# Designing a minibinder against a DUF1330 domain protein

The target is a DUF1330 domain-containing protein from Actinomycetes. The site combines one face of a helix, parts of neighbouring strands and several loops, one rich in glycine. The binder is a helical, 90-residue minibinder. Every structure and binding outcome here is computed, and none is measured.

Target sequence: MKAYAVAFVRKCELNTEIVEYLQRIDATMDPFEGRFVAHGGGAENVEGEAAMDVIVIEFPSREQLRGWWNSPEYQQIKPLRTNNMDADILFVDGVPAGYRGADSLKH

Starting binder sequence: NSEEELRRKLQGIAQKLIKLYKEGKKDEIRKEVLEQLVGYAGGDEEKVMKFAEFLIEVLRKTIESMEEEKLERLLMYLMRMFVRQAEYEQ

The binder initially docks through helices 3 and 4. From helix 3, F51 and F54 meet target L14, with F54 extending to V19. Helix 4 runs from Y77, beside target L22, to Y88, beside target R10 and M52. Each trial mutates the current lead, the best design so far, and is compared with it. Mutations always refer to binder residues.

## Helix 4 and its surroundings

Trial 1 is E69D, at a helix 4 glutamate with no steady target contact. Predicted binding is on par with that of the current lead, which stays in place. The aspartate makes no steady contact either, so shortening this side chain while keeping its charge probably changes nothing the target encounters.

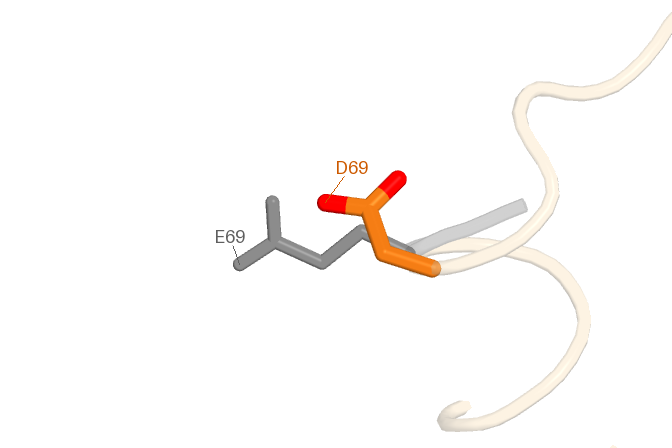
E69D has no target residue close enough to draw; throughout the close-ups, the old side chain is gray, the new one orange and target residues blue. Each close-up shows one of several predicted models, with close polar atoms joined by dashes; the text follows the consensus of the predictions, so the two can differ.

Trial 2 combines K61E, M66E, R73H and R84S. K61 grazes target T16, M66 grazes Q23, and R73 has no steady contact. R84 packs against target M52 and hydrogen-bonds to the backbone of A43 and M52. The variant is predicted to bind far more loosely and is dropped. It has no reliable docked pose. Exchanging positive and nonpolar side chains for more acidic or neutral ones could upset the fold or the docking, but no single mutation can be blamed.

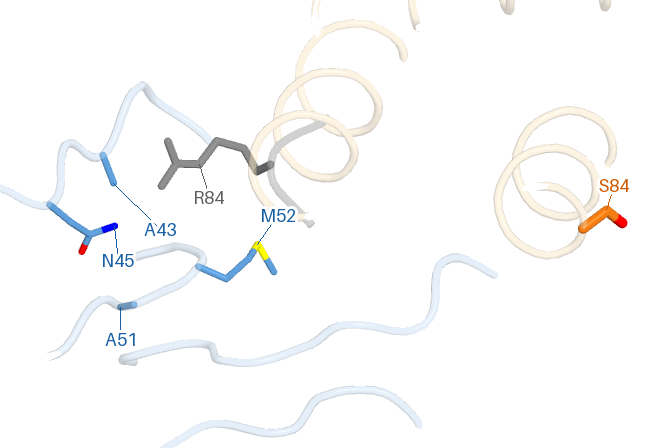
R84S, with the variant laid onto the earlier design's pose, beside target A43, N45, A51 and M52.

Trial 3 makes L74I, L78A, F82Q and E89S. L78 rests on target V19, while the others make light contact: L74 with V19 and L22, F82 with L14, and E89 with K11. Interaction is predicted to be strongly disfavoured, so the current lead stands. No convincing complex emerges. Alanine and glutamine remove hydrophobic bulk, which plausibly weakens both the cover over target L14 and V19 and the binder's own packing.

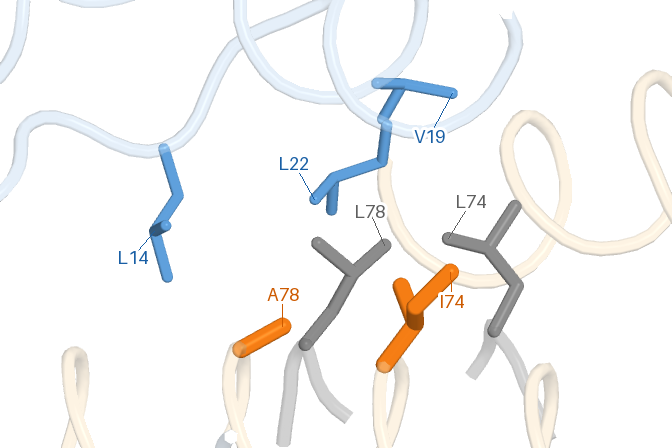
L78A and L74I beside target L14, V19 and L22.

Trial 4 is K22R, at a helix 1 lysine that makes no lasting target contact. Computed binding is about the same as the current lead's, and the mutation is not kept. Arginine preserves the charge and also stays clear of the target, which likely explains the indifference.

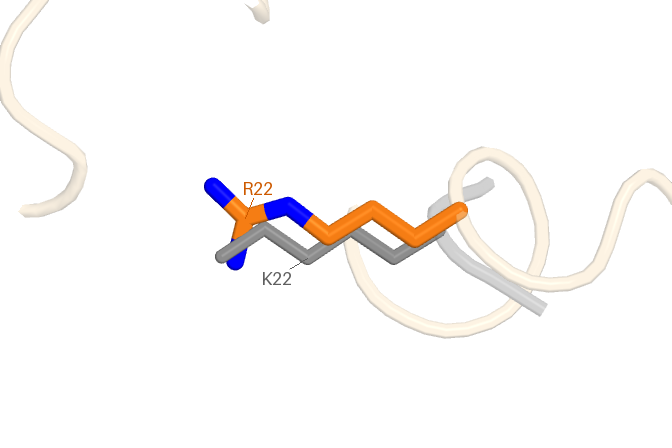
K22R, with no target residue near enough to be drawn.

Trial 5 combines Y77Q, L78F, R84I and Q85V. Y77 lies against target L22, H39 and G40, L78 against V19, and R84 bonds to the A43 and M52 backbone. Q85 packs on target K11 and M52 and hydrogen-bonds to the C12 backbone. This set is flagged as probably far looser in the prediction and is discarded. Its placement on the target is uncertain. Isoleucine and valine lack side-chain hydrogen-bonding groups and suit helices less well, while Y77Q removes an aromatic ring, so several causes are possible.

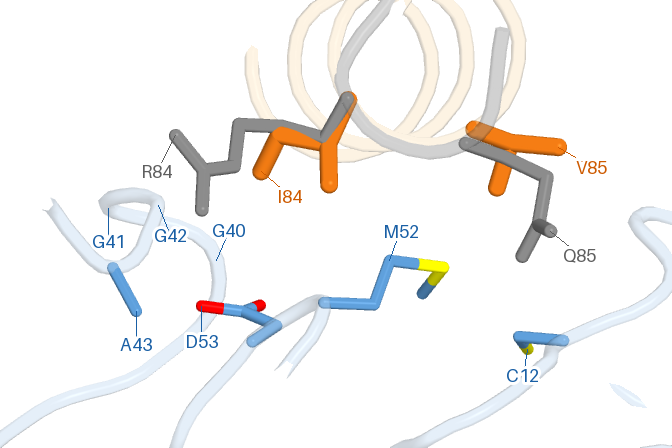
R84I and Q85V near target C12, G40 to A43, M52 and D53.

## Along the target's R10 to V19 stretch

Trial 6 is Q85Y alone, replacing the glutamine that lies against target K11 and M52 and bonds to the C12 backbone. Interaction is predicted to be disfavoured, and glutamine stays. Tyrosine packs on K11, C12 and M52 but loses the hydrogen bond, and binder Y88 loses its bond to the target A50 backbone too. A backbone partner demands precise geometry, and the rigid ring probably cannot reproduce the fit of glutamine's amide.

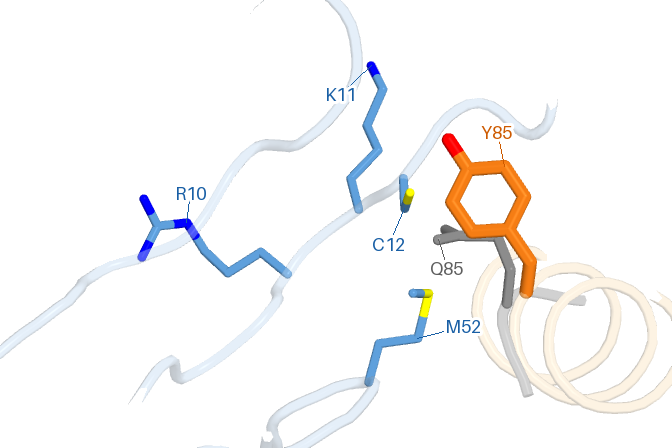
Q85Y with target R10, K11, C12 and M52.

Trial 7 brings together L74R, F82L, R84M and Q85S. L74 brushes target V19 and L22, F82 brushes L14, and R84 and Q85 hold the backbone bonds to A43, M52 and C12. Predicted binding is far worse than the current lead's, so none is kept. There is no trustworthy pose to inspect. Serine may be too short to reach C12, and arginine puts a charge beside hydrophobic residues, but these effects cannot be separated.

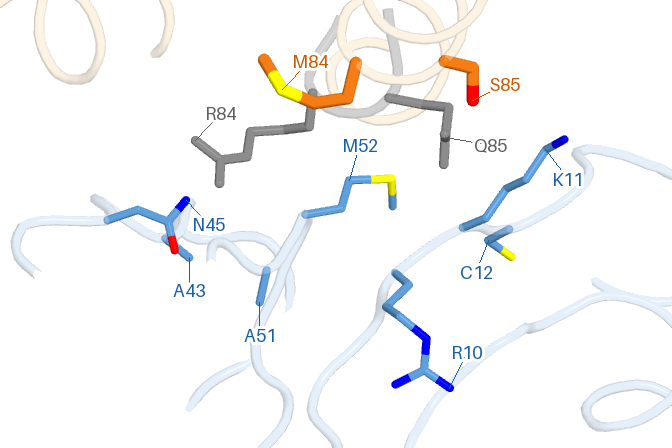
R84M and Q85S near target R10 to C12, A43, N45, A51 and M52.

Trial 8 is F54Y. The original ring sits against target L14, N15, T16 and V19. The prediction flags this variant as much looser, and F54 is retained. Tyrosine gains a hydrogen bond to the N15 backbone but stops packing on V19, and binder R84 loses its backbone bonds. The added hydroxyl probably pulls the ring out of its hydrophobic seat and shifts the docking. A new hydrogen bond need not repay the packing it disturbs.

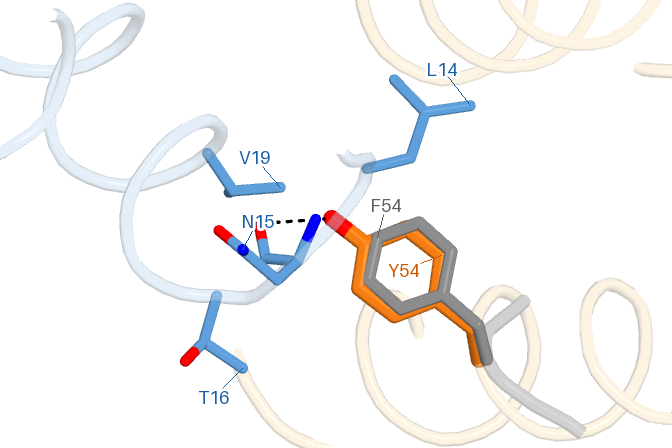
F54Y against target L14, N15, T16 and V19.

## Around target M52 and the glycine-rich loop

Trial 9 is R84S by itself, at the arginine that packs on target M52 and bonds to the A43 and M52 backbone. Interaction is predicted to be favoured, and this becomes the current lead. Serine keeps the M52 packing but gives up the hydrogen bonds, and binder R80 loses its bond to target G40 and its packing on G41. The contacts alone do not explain the gain. Perhaps a small side chain lets helix 4 settle without having to order a long, flexible arginine. The result also suggests that R84S alone was not the trouble in trial 2.

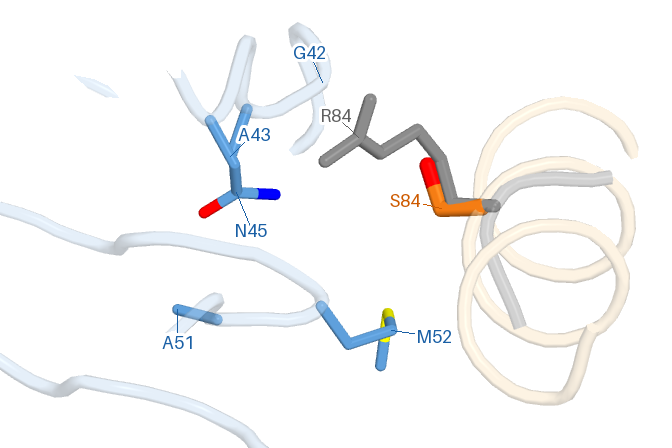
R84S beside target G42, A43, N45, A51 and M52.

Trial 10 combines E3R, F51A, Y77H and Y88T. E3 skims target G41 and G42, F51 packs on L14, and Y77 on L22, H39 and G40. Y88 covers target R10, A50, A51 and M52 and bonds to the A50 backbone. Modelled binding is far worse than the current lead's, and the set is dropped. R3 gains a bond to the target A43 backbone and packs on A43 and E44. However, binder A51 loses L14, H77 loses G40, and T88 only grazes M52. Binder M81 also shifts from target M52 to C12. Shrinking the aromatic side chains likely costs more than the new peripheral contacts return.

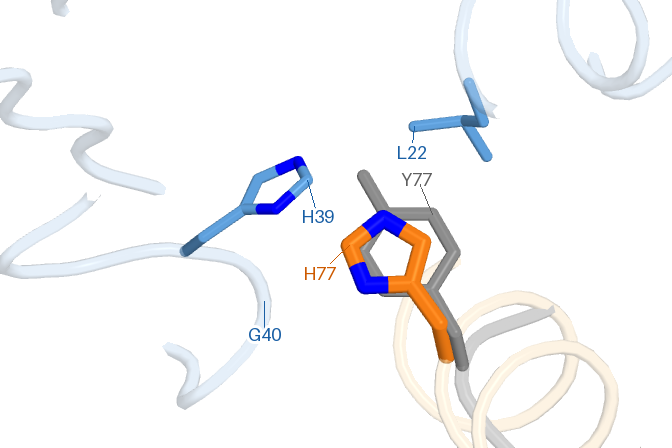
Y77H with target L22, H39 and G40.

Trial 11 makes F54M, E57V, L74F and S84D. F54 occupies the target's L14 to V19 patch, E57 lightly touches T16, L74 lightly touches V19 and L22, and S84 rests on M52. The variant is flagged as probably far looser in the model, leaving the current lead unchanged. It finds no dependable pose. Losing the flat F54 ring or placing an aspartate near target D53 could each hurt, though neither is isolated.

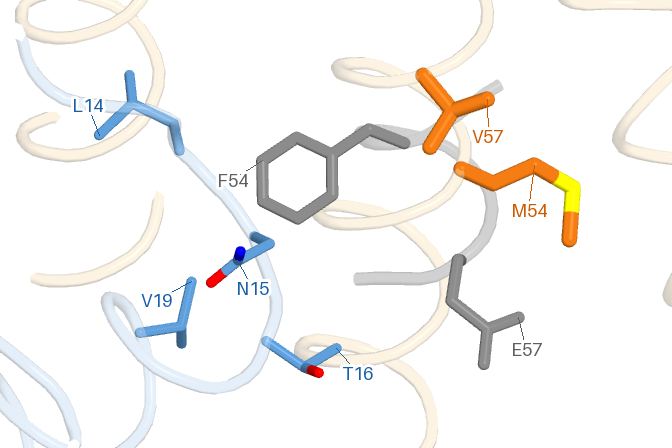
F54M and E57V near target L14, N15, T16 and V19.

## The rim near target T16 to Q23

Trial 12 combines K16E, D27E, T62L and V83I, all at positions without steady target contact. Interaction is predicted to be favoured, and all four join R84S in the current lead. L62 now just reaches target V19 and Q23, and binder Y77 gains a hydrogen bond to target H39. E16, E27 and I83 remain out of contact. Leucine and glutamate favour helices more than threonine and aspartate do, so a better-supported binding face is a plausible reason, but credit belongs to the group.

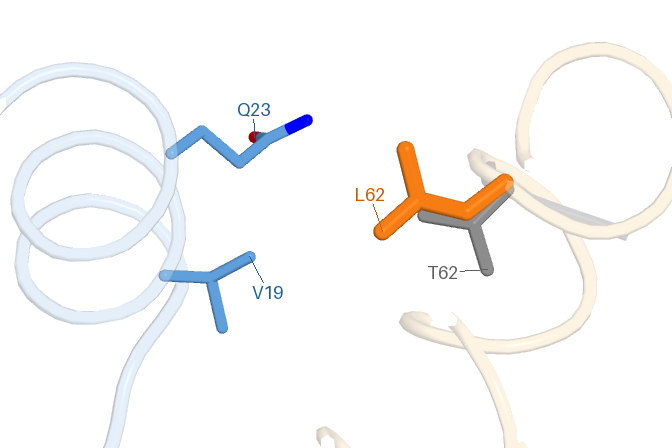
T62L beside target V19 and Q23.

Trial 13 makes K61R, L62T, I63V and S84R. K61 grazes target T16, L62 grazes V19 and Q23, I63 has no steady contact, and S84 packs on M52. Predicted binding is far worse than the current lead's, so these are discarded. R61 packs on T16, and R84 keeps M52 while forming a salt bridge with target D53. Meanwhile T62 loses V19, and the bond from binder Y77 to H39 disappears. Reverting positions 62 and 84 may undo the earlier gains, although the other mutations could contribute. The salt bridge does not rescue the set.

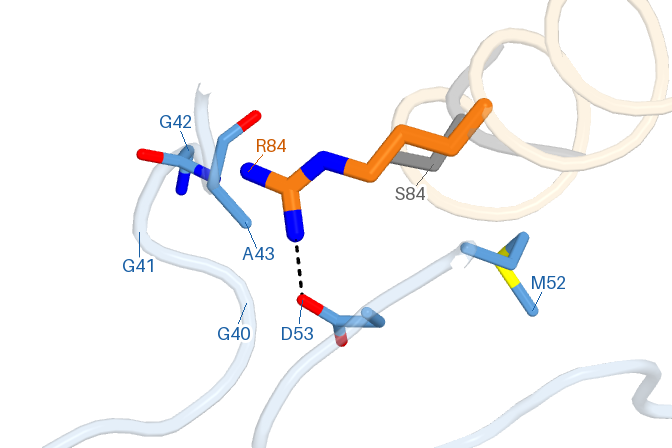
S84R near target G40 to A43, M52 and D53.

## The surface between target L14 and M52

Trial 14 combines F51L, L78A, R80Q and Y88L. F51 packs on target L14, L78 on V19, and R80 skims the G40 to G42 loop. Y88 spans target R10 and A50 to M52, with its A50 backbone bond. The prediction flags the variant as far looser, and it is set aside. Binder L51 and A78 only graze L14, while L88 keeps M52 alone. Q80 picks up target G42 and binder M81 picks up C12. As in trial 10, smaller side chains probably leave too much surface uncovered.

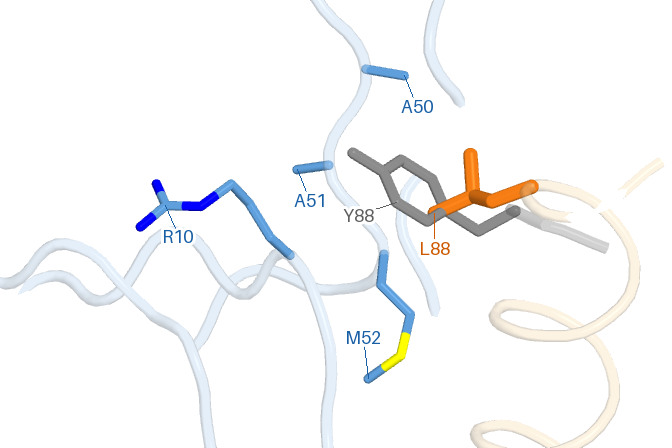
Y88L with target R10, A50, A51 and M52.

Trial 15 is Q85P, again at the glutamine that contacts target K11 and M52 and bonds to C12. Interaction is expected to be strongly disfavoured, and Q85 remains. Proline makes only faint contact with M52, and the bond from binder Y88 to target A50 vanishes, as it does with Q85Y. Besides losing the amide, proline lacks a backbone NH and likely distorts the end of helix 4.

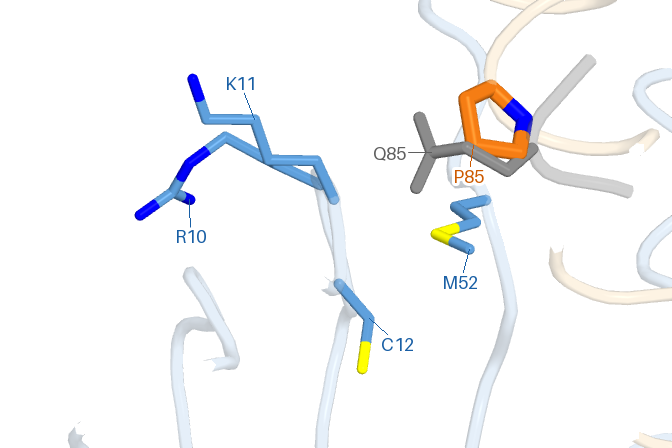
Q85P beside target R10, K11, C12 and M52.

Trial 16 is M81F, at the methionine packed against target L14, M52 and D53. Computed binding is worse than the current lead's, and methionine stays. Phenylalanine keeps L14 and M52 but trades D53 for C12. Binder S84 loses M52, while binder K50 gains a salt bridge with target E13. The stiff ring probably nudges the helix out of a fit that flexible methionine allows.

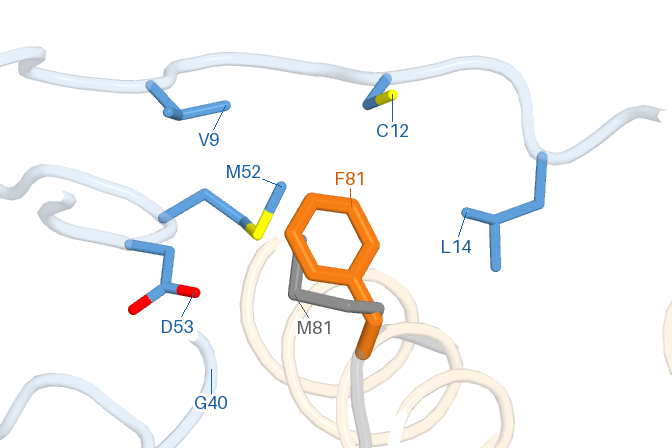
M81F among target V9, C12, L14, G40, M52 and D53.

## What this target wants from a binder

The best design is the lead from trial 12, carrying K16E, D27E, T62L, V83I and R84S. It is predicted to bind far better than the start, with a confidently modelled interface in which binder M66 also packs on target Q23.

Final binder sequence: NSEEELRRKLQGIAQELIKLYKEGKKEEIRKEVLEQLVGYAGGDEEKVMKFAEFLIEVLRKLIESMEEEKLERLLMYLMRMFISQAEYEQ

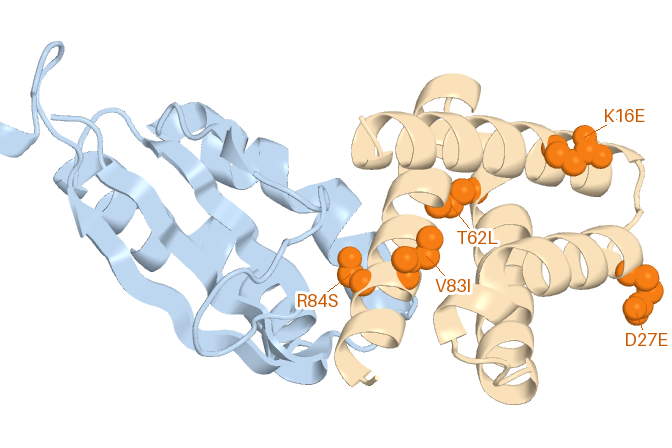
The final complex, with the target pale blue, the binder pale orange and side chains that differ from the start as orange spheres.

The predictions favour hydrophobic cover over target L14 and V19, supplied by binder F51, F54 and L78. Along helix 4, they favour flexible methionine at 81, small serine at 84 and glutamine at 85, whose amide reaches the target C12 backbone. Single mutations support the choices at 54, 81, 84 and 85 directly. The evidence for F51 and L78 comes from grouped changes, as it does for Y77 against target H39, Y88 across the target's R10 and A50 to M52 surface, and leucine at 62.

The predictions argue against a hydroxyl on the ring at 54, aromatic replacements at 81 or 85, proline at 85, and shrinking several large contact residues together. They also give no reason to chase a hydrogen bond or salt bridge at the expense of the existing fit.